Client: The target is a DUF2833 domain-containing protein from the Rhizobium/Agrobacterium group: MKRKPPPSTTRLEVRPSVPDDVTYLAPRLRMADLESLVACASPSAEVSLARGLQHSDICLTALDDEGLPVVMFGTVPYRQDSTVGNLWFLSADDLRTDAERLTATANHHVEIFHGKYPILSSFMDCRDRSRERMLQRCGFDFGKIAKSPSGHNFQEAFKIRSAACVIQ

The starting minibinder is: MKLSKEEMIKLVRKAFKENNSVNEAFDFLAKKIGESIAYALFFVLFKEGGLKFSIDDDEELDKLVERFLKEYEKNQ

Co-folded model of the target and the binder:
Amino acid sequence: MKRKPPPSTTRLEVRPSVPDDVTYLAPRLRMADLESLVACASPSAEVSLARGLQHSDICLTALDDEGLPVVMFGTVPYRQDSTVGNLWFLSADDLRTDAERLTATANHHVEIFHGKYPILSSFMDCRDRSRERMLQRCGFDFGKIAKSPSGHNFQEAFKIRSAACVIQ
Amino acid sequence: MKLSKEEMIKLVRKAFKENNSVNEAFDFLAKKIGESIAYALFFVLFKEGGLKFSIDDDEELDKLVERFLKEYEKNQ
Repeated sequence: MKRKPPPSTTRLEVRPSVPDDVTYLAPRLRMADLESLVACASPSAEVSLARGLQHSDICLTALDDEGLPVVMFGTVPYRQDSTVGNLWFLSADDLRTDAERLTATANHHVEIFHGKYPILSSFMDCRDRSRERMLQRCGFDFGKIAKSPSGHNFQEAFKIRSAACVIQ
Repeated sequence: MKLSKEEMIKLVRKAFKENNSVNEAFDFLAKKIGESIAYALFFVLFKEGGLKFSIDDDEELDKLVERFLKEYEKNQ
């Protein structure tokens, strides 16, 4: 028997991250995120998620329909009182949540982050096509390609706040 | 802002040529001309002008910098 459709929302529920989200997500990250972390010489997925929780001025967890973490994401100021915020995402290998819902969730929160950061920047592994598509659909432009410490290609994705957004 | 038009154009070319990220280019410019002016410049370059950060076309970059300077002086 099918569930009654949820109210008219295409976005996942999002809340501030808690330490248990790190424990839940670390063994469940999608392969593209694990590969990106290795390319950046991360000691482990758990360390990277814990550092994201610790160092982000905004750290959020998106939940599936069962209330389980599927993405941790947030912003880190490029420097103190910076115009630029560094945006990051780490996602579960989650077949339960489609890309349309993830993109709508990301897009909504990108606009909220622009309330604090007129410029958002995120480095992505060039091998990660699904993250590339998500960021493109969120209105990010793509910059130069650079090498990680391990020699893998990463590309900056960046977004300048819309003129329609009056908060600066 | 104390830079002439020609000095500003050279500074922006340098920022884009010598930096591999928007973070670094913005920081470089912000240290020279201030964050508020650097942000307004980047808005004109990327949002209004559609410049790609990886562009090697100095004429397009210069044109957009001149547009920025005209708009900035008008709003002083």

Consultant: All structures and binding outcomes here are computational predictions, and none has been measured.

Client: For the first round, characterise the effect of Lys47→Met in the binder.

Consultant: Unfavourable: predicted binding suffers badly. Lys47, in the binder's third helix, rests against target Ser162, near the like-charged Lys159. Methionine would remove that repulsion, yet the binder no longer has a reliably modelled position, so the contacts leave the loss unexplained. The starting design remains the baseline.

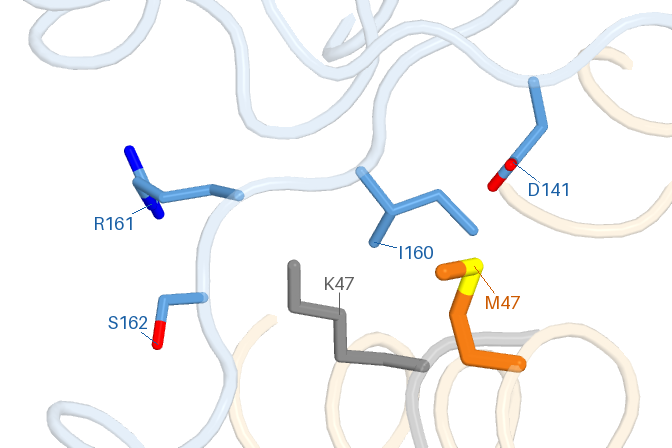
Lys47→Met near target Ile160, Arg161 and Ser162, with the old side chain gray, the new one orange and target residues blue. In every panel, a dashed line is a polar contact in that particular model; the text follows the consensus of the predictions, so the two can differ.

Client: True or false: Glu24→Trp would boost affinity.

Consultant: False; predicted affinity stays about level. Glu24, in the binder's second helix, only grazes target Tyr78. Tryptophan lies against that ring and nearby hydrogen bonds rearrange, apparently for no net benefit. The swap is dropped.

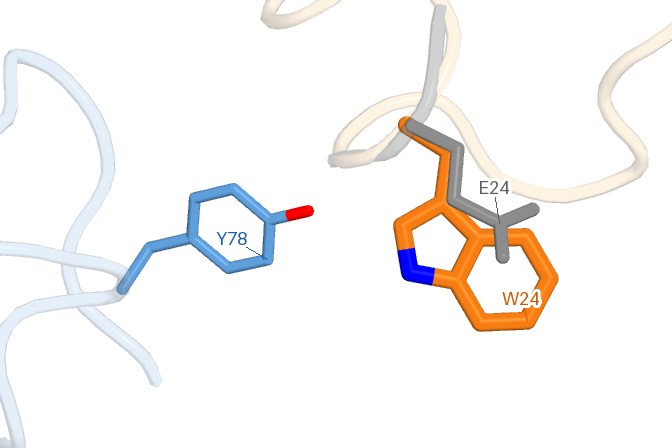
Glu24→Trp beside target Tyr78.

Client: Is binding lost with Val22→Ile?

Consultant: No, a gain is predicted. Both residues, in the second helix, make a backbone hydrogen bond to target Glu156 and sit against Glu156 and Phe158. With the partners unchanged, isoleucine's extra carbon may simply fill the space better. This becomes the baseline.

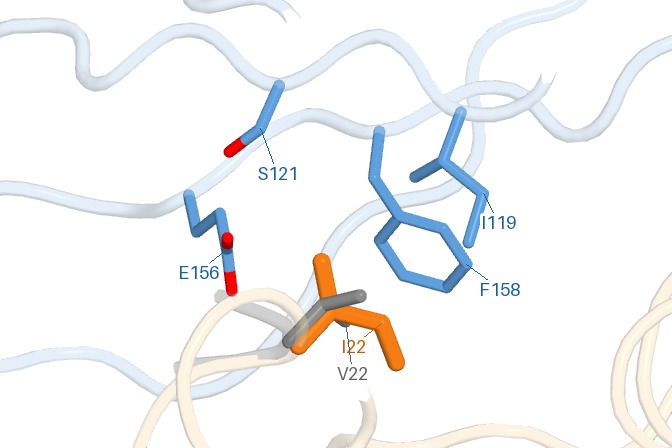
Val22→Ile among target Ile119, Ser121, Glu156 and Phe158.

Client: Characterise the binding outcome of Phe42→Met with Val44→Phe.

Consultant: Impaired binding is predicted. In the binder's third helix, Phe42 brushes target Ile119, while Val44 has no consistent partner. The variant cannot be placed on the target with confidence, and either swap could be responsible. Neither is kept.

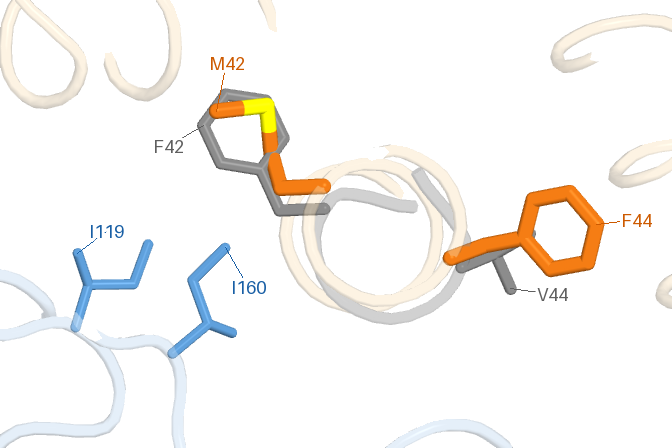
Phe42→Met and Val44→Phe with target Ile119 and Ile160.

Client: What is the effect of Asn23→Phe together with Lys47→Asp?

Consultant: Unfavourable: computed binding suffers greatly. Binder Asn23, in the second helix, touches target Tyr78 and hydrogen-bonds to Asn86, while binder Lys47 meets target Ser162. No dependable complex emerges after the swaps. Losing the lysine may matter, as in round one, but so may the bulky new ring. The baseline stands.

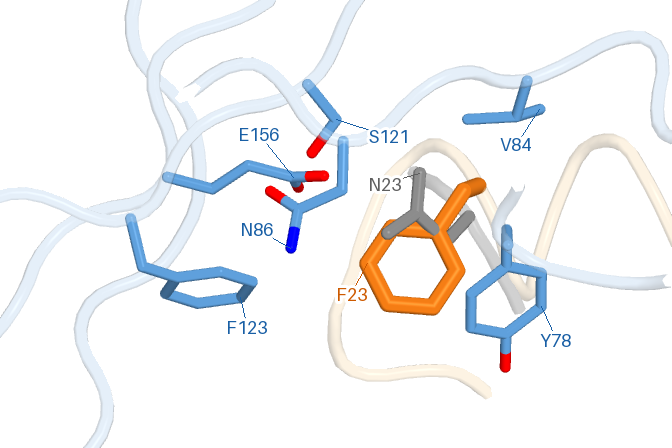
Asn23→Phe near target Tyr78, Val84, Asn86 and Ser121.

Client: True or false: Asn23→Pro with Leu51→Trp would raise affinity.

Consultant: True, predicted affinity rises sharply. Proline gives up the hydrogen bond to target Asn86 but nestles against Val84 and Ser121 as well as Tyr78, and binder Phe42 settles onto target Ile119. Proline's compact, rigid ring plausibly suits this partly nonpolar patch. Binder position 51, in a loop, has no lasting target contact before or after, though an indirect contribution is possible. Both swaps enter the baseline.

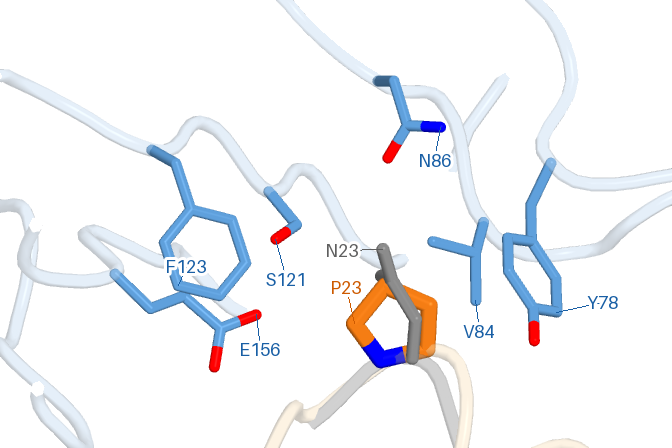
Asn23→Pro near target Tyr78, Val84, Asn86 and Ser121.

Client: Is binding lost with Asp27→Leu?

Consultant: Yes, modelled binding declines steeply. Asp27, in the binder's second helix, touches target Tyr78 and forms a salt bridge with Arg79. Leucine lies against target Tyr78, Arg79 and Asp81 but cannot pair charges. Binder Glu24 picks up a bridge to Arg79, which seemingly does not compensate. Aspartate stays.

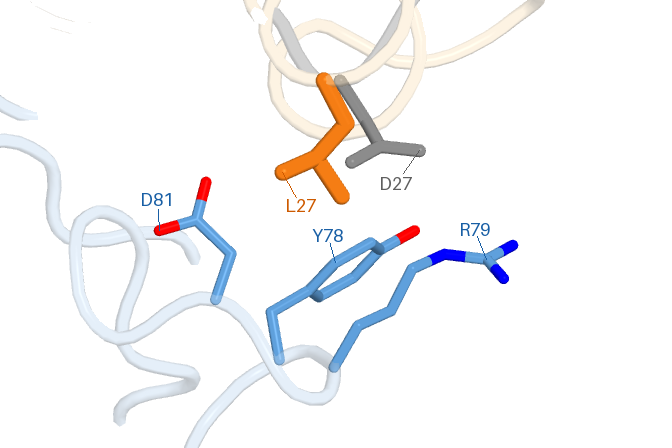
Asp27→Leu beside target Tyr78, Arg79 and Asp81.

Client: Characterise the outcome of Ile22→Val with Tyr39→Pro.

Consultant: Severely impaired binding is expected. Valine keeps isoleucine's partners. Binder Tyr39, in the third helix, covers target Pro118, Ile119 and Ile160 and hydrogen-bonds to the backbone of Arg161. Proline loses all of this and may distort the helix. That probably adds to the cost of undoing round three, and neither swap is kept.

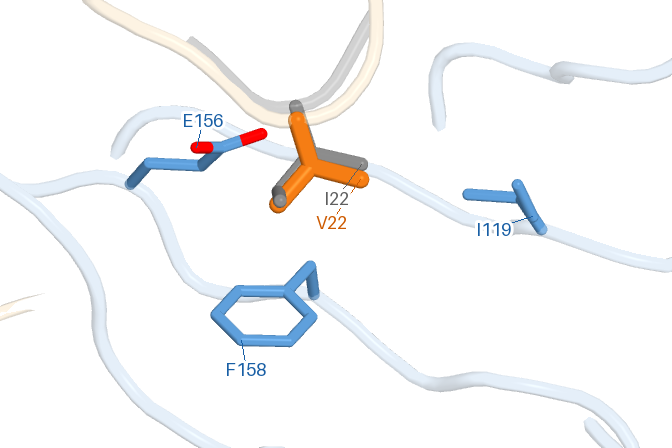
Ile22→Val with target Ile119, Glu156 and Phe158.

Client: How does Ile22→Val with Pro23→Asn affect binding?

Consultant: Unfavourably: predicted binding suffers heavily. Valine again keeps the same partners. Asparagine hydrogen-bonds to target Asn86, Ser121 and, through backbone, Glu156, but lacks proline's contact with Val84. Extra hydrogen bonds seem a poor substitute for close fit here, and binder Trp51, still present, cannot sustain the gains alone. The baseline holds.

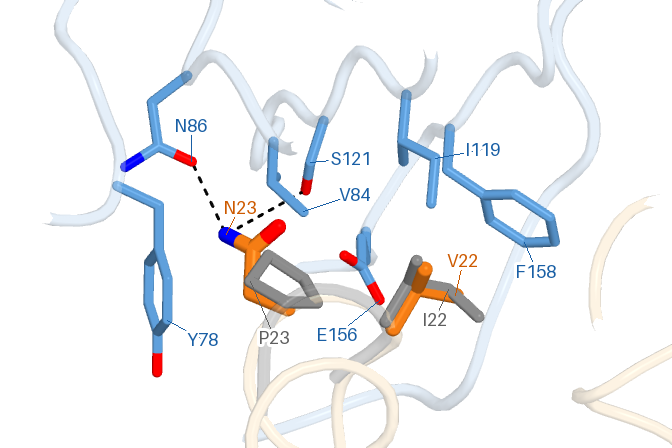
Pro23→Asn and Ile22→Val among target Tyr78, Val84, Asn86, Ser121, Glu156 and Phe158.

Client: True or false: Asn19→Lys with Ala40→Leu would boost affinity.

Consultant: False; computed affinity stays roughly level. Binder loop position 19 keeps its backbone hydrogen bond to target Lys144. In the third helix, leucine reaches target Cys165 and Ile167, where alanine had no stable contact, but the pair brings no clear benefit and is set aside.

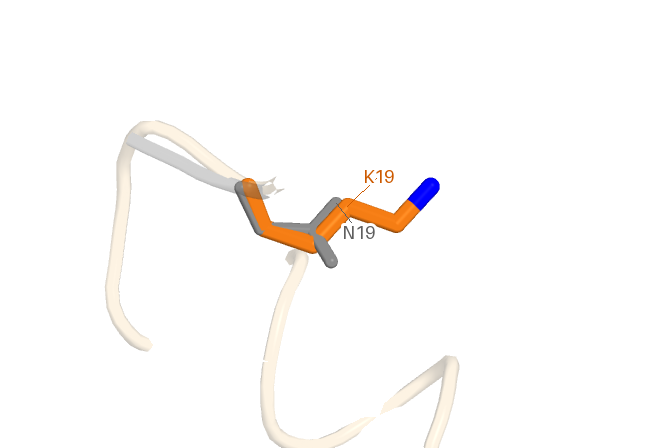
Asn19→Lys, with no target residue close enough to draw.

Client: Is binding lost with Glu35→Trp?

Consultant: Yes, a large decline is predicted. Glu35, in the binder's third helix, forms a salt bridge with target Arg79 and a hydrogen bond with Thr83. Tryptophan still bonds to Thr83 and leans on it, but the bridge disappears. Lost charge or added bulk is the likely cause, and glutamate stays.

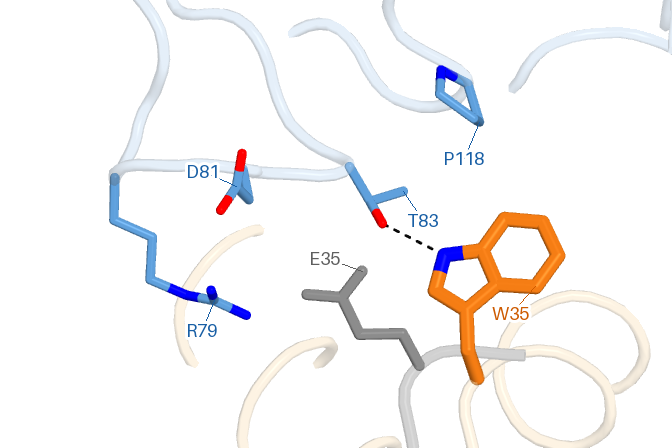
Glu35→Trp near target Arg79, Asp81, Thr83 and Pro118.

Client: What is the binding outcome of Asn19→Ser with Tyr72→Glu?

Consultant: Essentially unchanged binding is predicted. Serine preserves the backbone hydrogen bond to target Lys144, as lysine does, suggesting that the side chain matters little. Position 72, in the binder's fourth helix, has no regular target partner either way. Neither swap is carried forward.

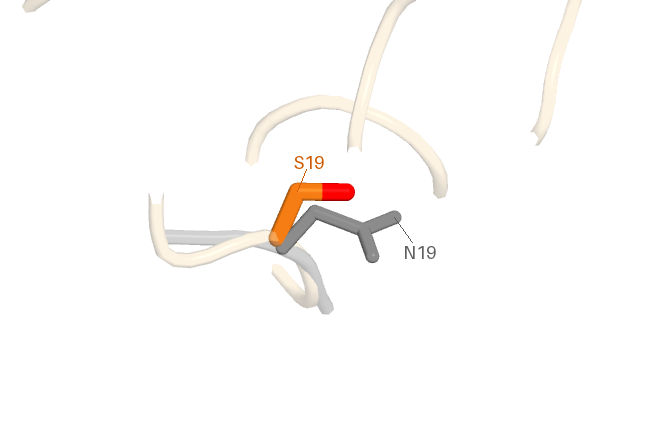
Asn19→Ser, with no target residue near enough to show.

Client: Characterise the effect of Phe26→Leu.

Consultant: Unfavourable: modelled binding suffers severely. Phe26, in the binder's second helix, spans target Thr83, Val84 and Ile119. With leucine, no trustworthy bound arrangement appears. Being nonpolar is apparently insufficient, and this patch may need the broad, flat ring. Phenylalanine remains.

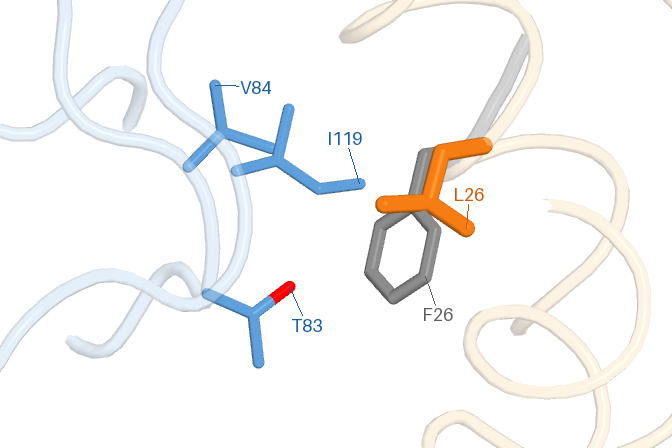
Phe26→Leu beside target Thr83, Val84 and Ile119.

Client: True or false: Asn20→Leu would increase affinity.

Consultant: True, predicted affinity goes up. Binder Asn20, in a loop, skims target Phe123, Lys144 and Glu156, and leucine skims only Lys144, so the benefit may be indirect. The backbone bond to Lys144 passes from binder Asn19 to Glu18, binder Phe42 meets target Ile160, and binder Lys52 forms a salt bridge with target Asp141. The swap joins the baseline.

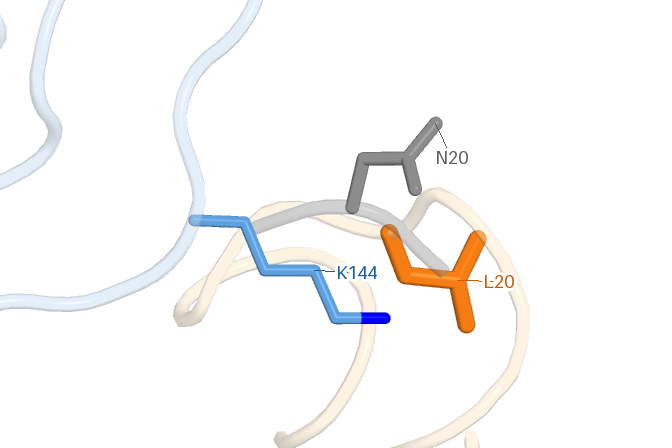
Asn20→Leu beside target Lys144.

Client: Is binding lost with Phe43→Ala?

Consultant: Yes, computed binding falls sharply. Phe43, in the binder's third helix, rests on target Ser162 and Ala163, whereas alanine scarcely reaches Ile160 and Ala163. Binder Lys47 also leaves target Ile160, and the backbone bonds to target Lys144 rearrange. The ring probably helps seat the helix, and it stays.

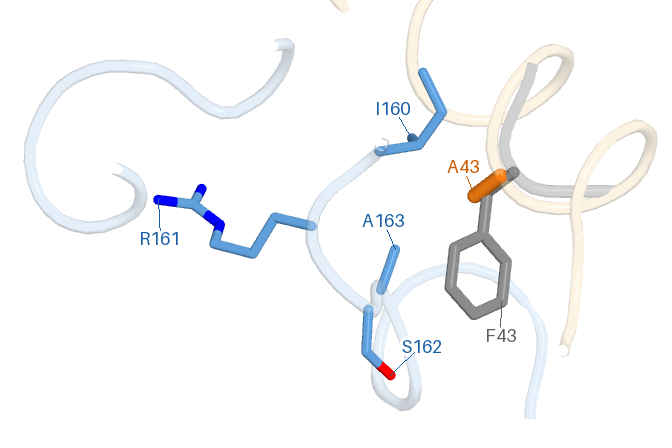
Phe43→Ala near target Ile160, Arg161, Ser162 and Ala163.

Client: Which design is best overall?

Consultant: The one carrying Asn20→Leu, Val22→Ile, Asn23→Pro and Leu51→Trp. It is predicted to bind far better than the start, with a confidently modelled interface.

Its sequence is: MKLSKEEMIKLVRKAFKENLSIPEAFDFLAKKIGESIAYALFFVLFKEGGWKFSIDDDEELDKLVERFLKEYEKNQ

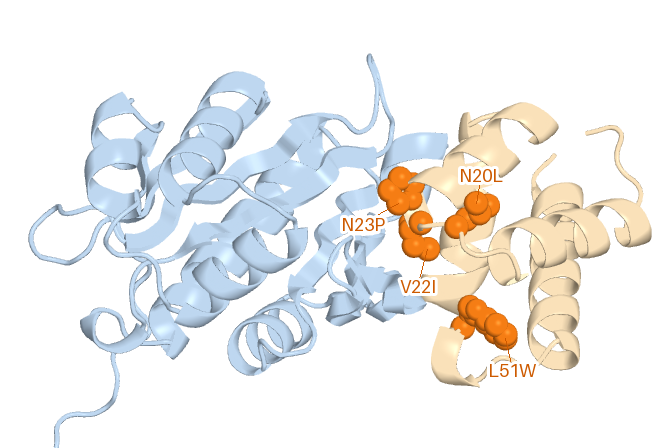
The final complex, with the target pale blue, the binder pale orange and side chains that differ from the start as orange spheres.

Client: What does this target want from a binder?

Consultant: The predictions favor close nonpolar fit against the target's strands: binder Ile22 on target Glu156 and Phe158, and binder Phe26 on target Val84 and Ile119. Compact Pro23 appears to suit the patch beside target Tyr78, though it is never tested alone. The binder's third helix adds aromatic rings, with Tyr39 over target Pro118, Ile119 and Ile160, and Phe43 over target Ser162 and Ala163. Binder Phe46 and Phe53 both meet target Phe158 but are untested.

The predictions also favor acidic side chains at binder positions 27 and 35, near target Arg79 and Thr83, lysine at 47, and leucine at 20, in a loop that makes backbone bonds to target Lys144. They argue against shrinking the rings at 26 and 43, making those acidic positions nonpolar and, probably, putting proline at 39. Extra contact alone, as at binder positions 24 and 40, brings no clear predicted gain.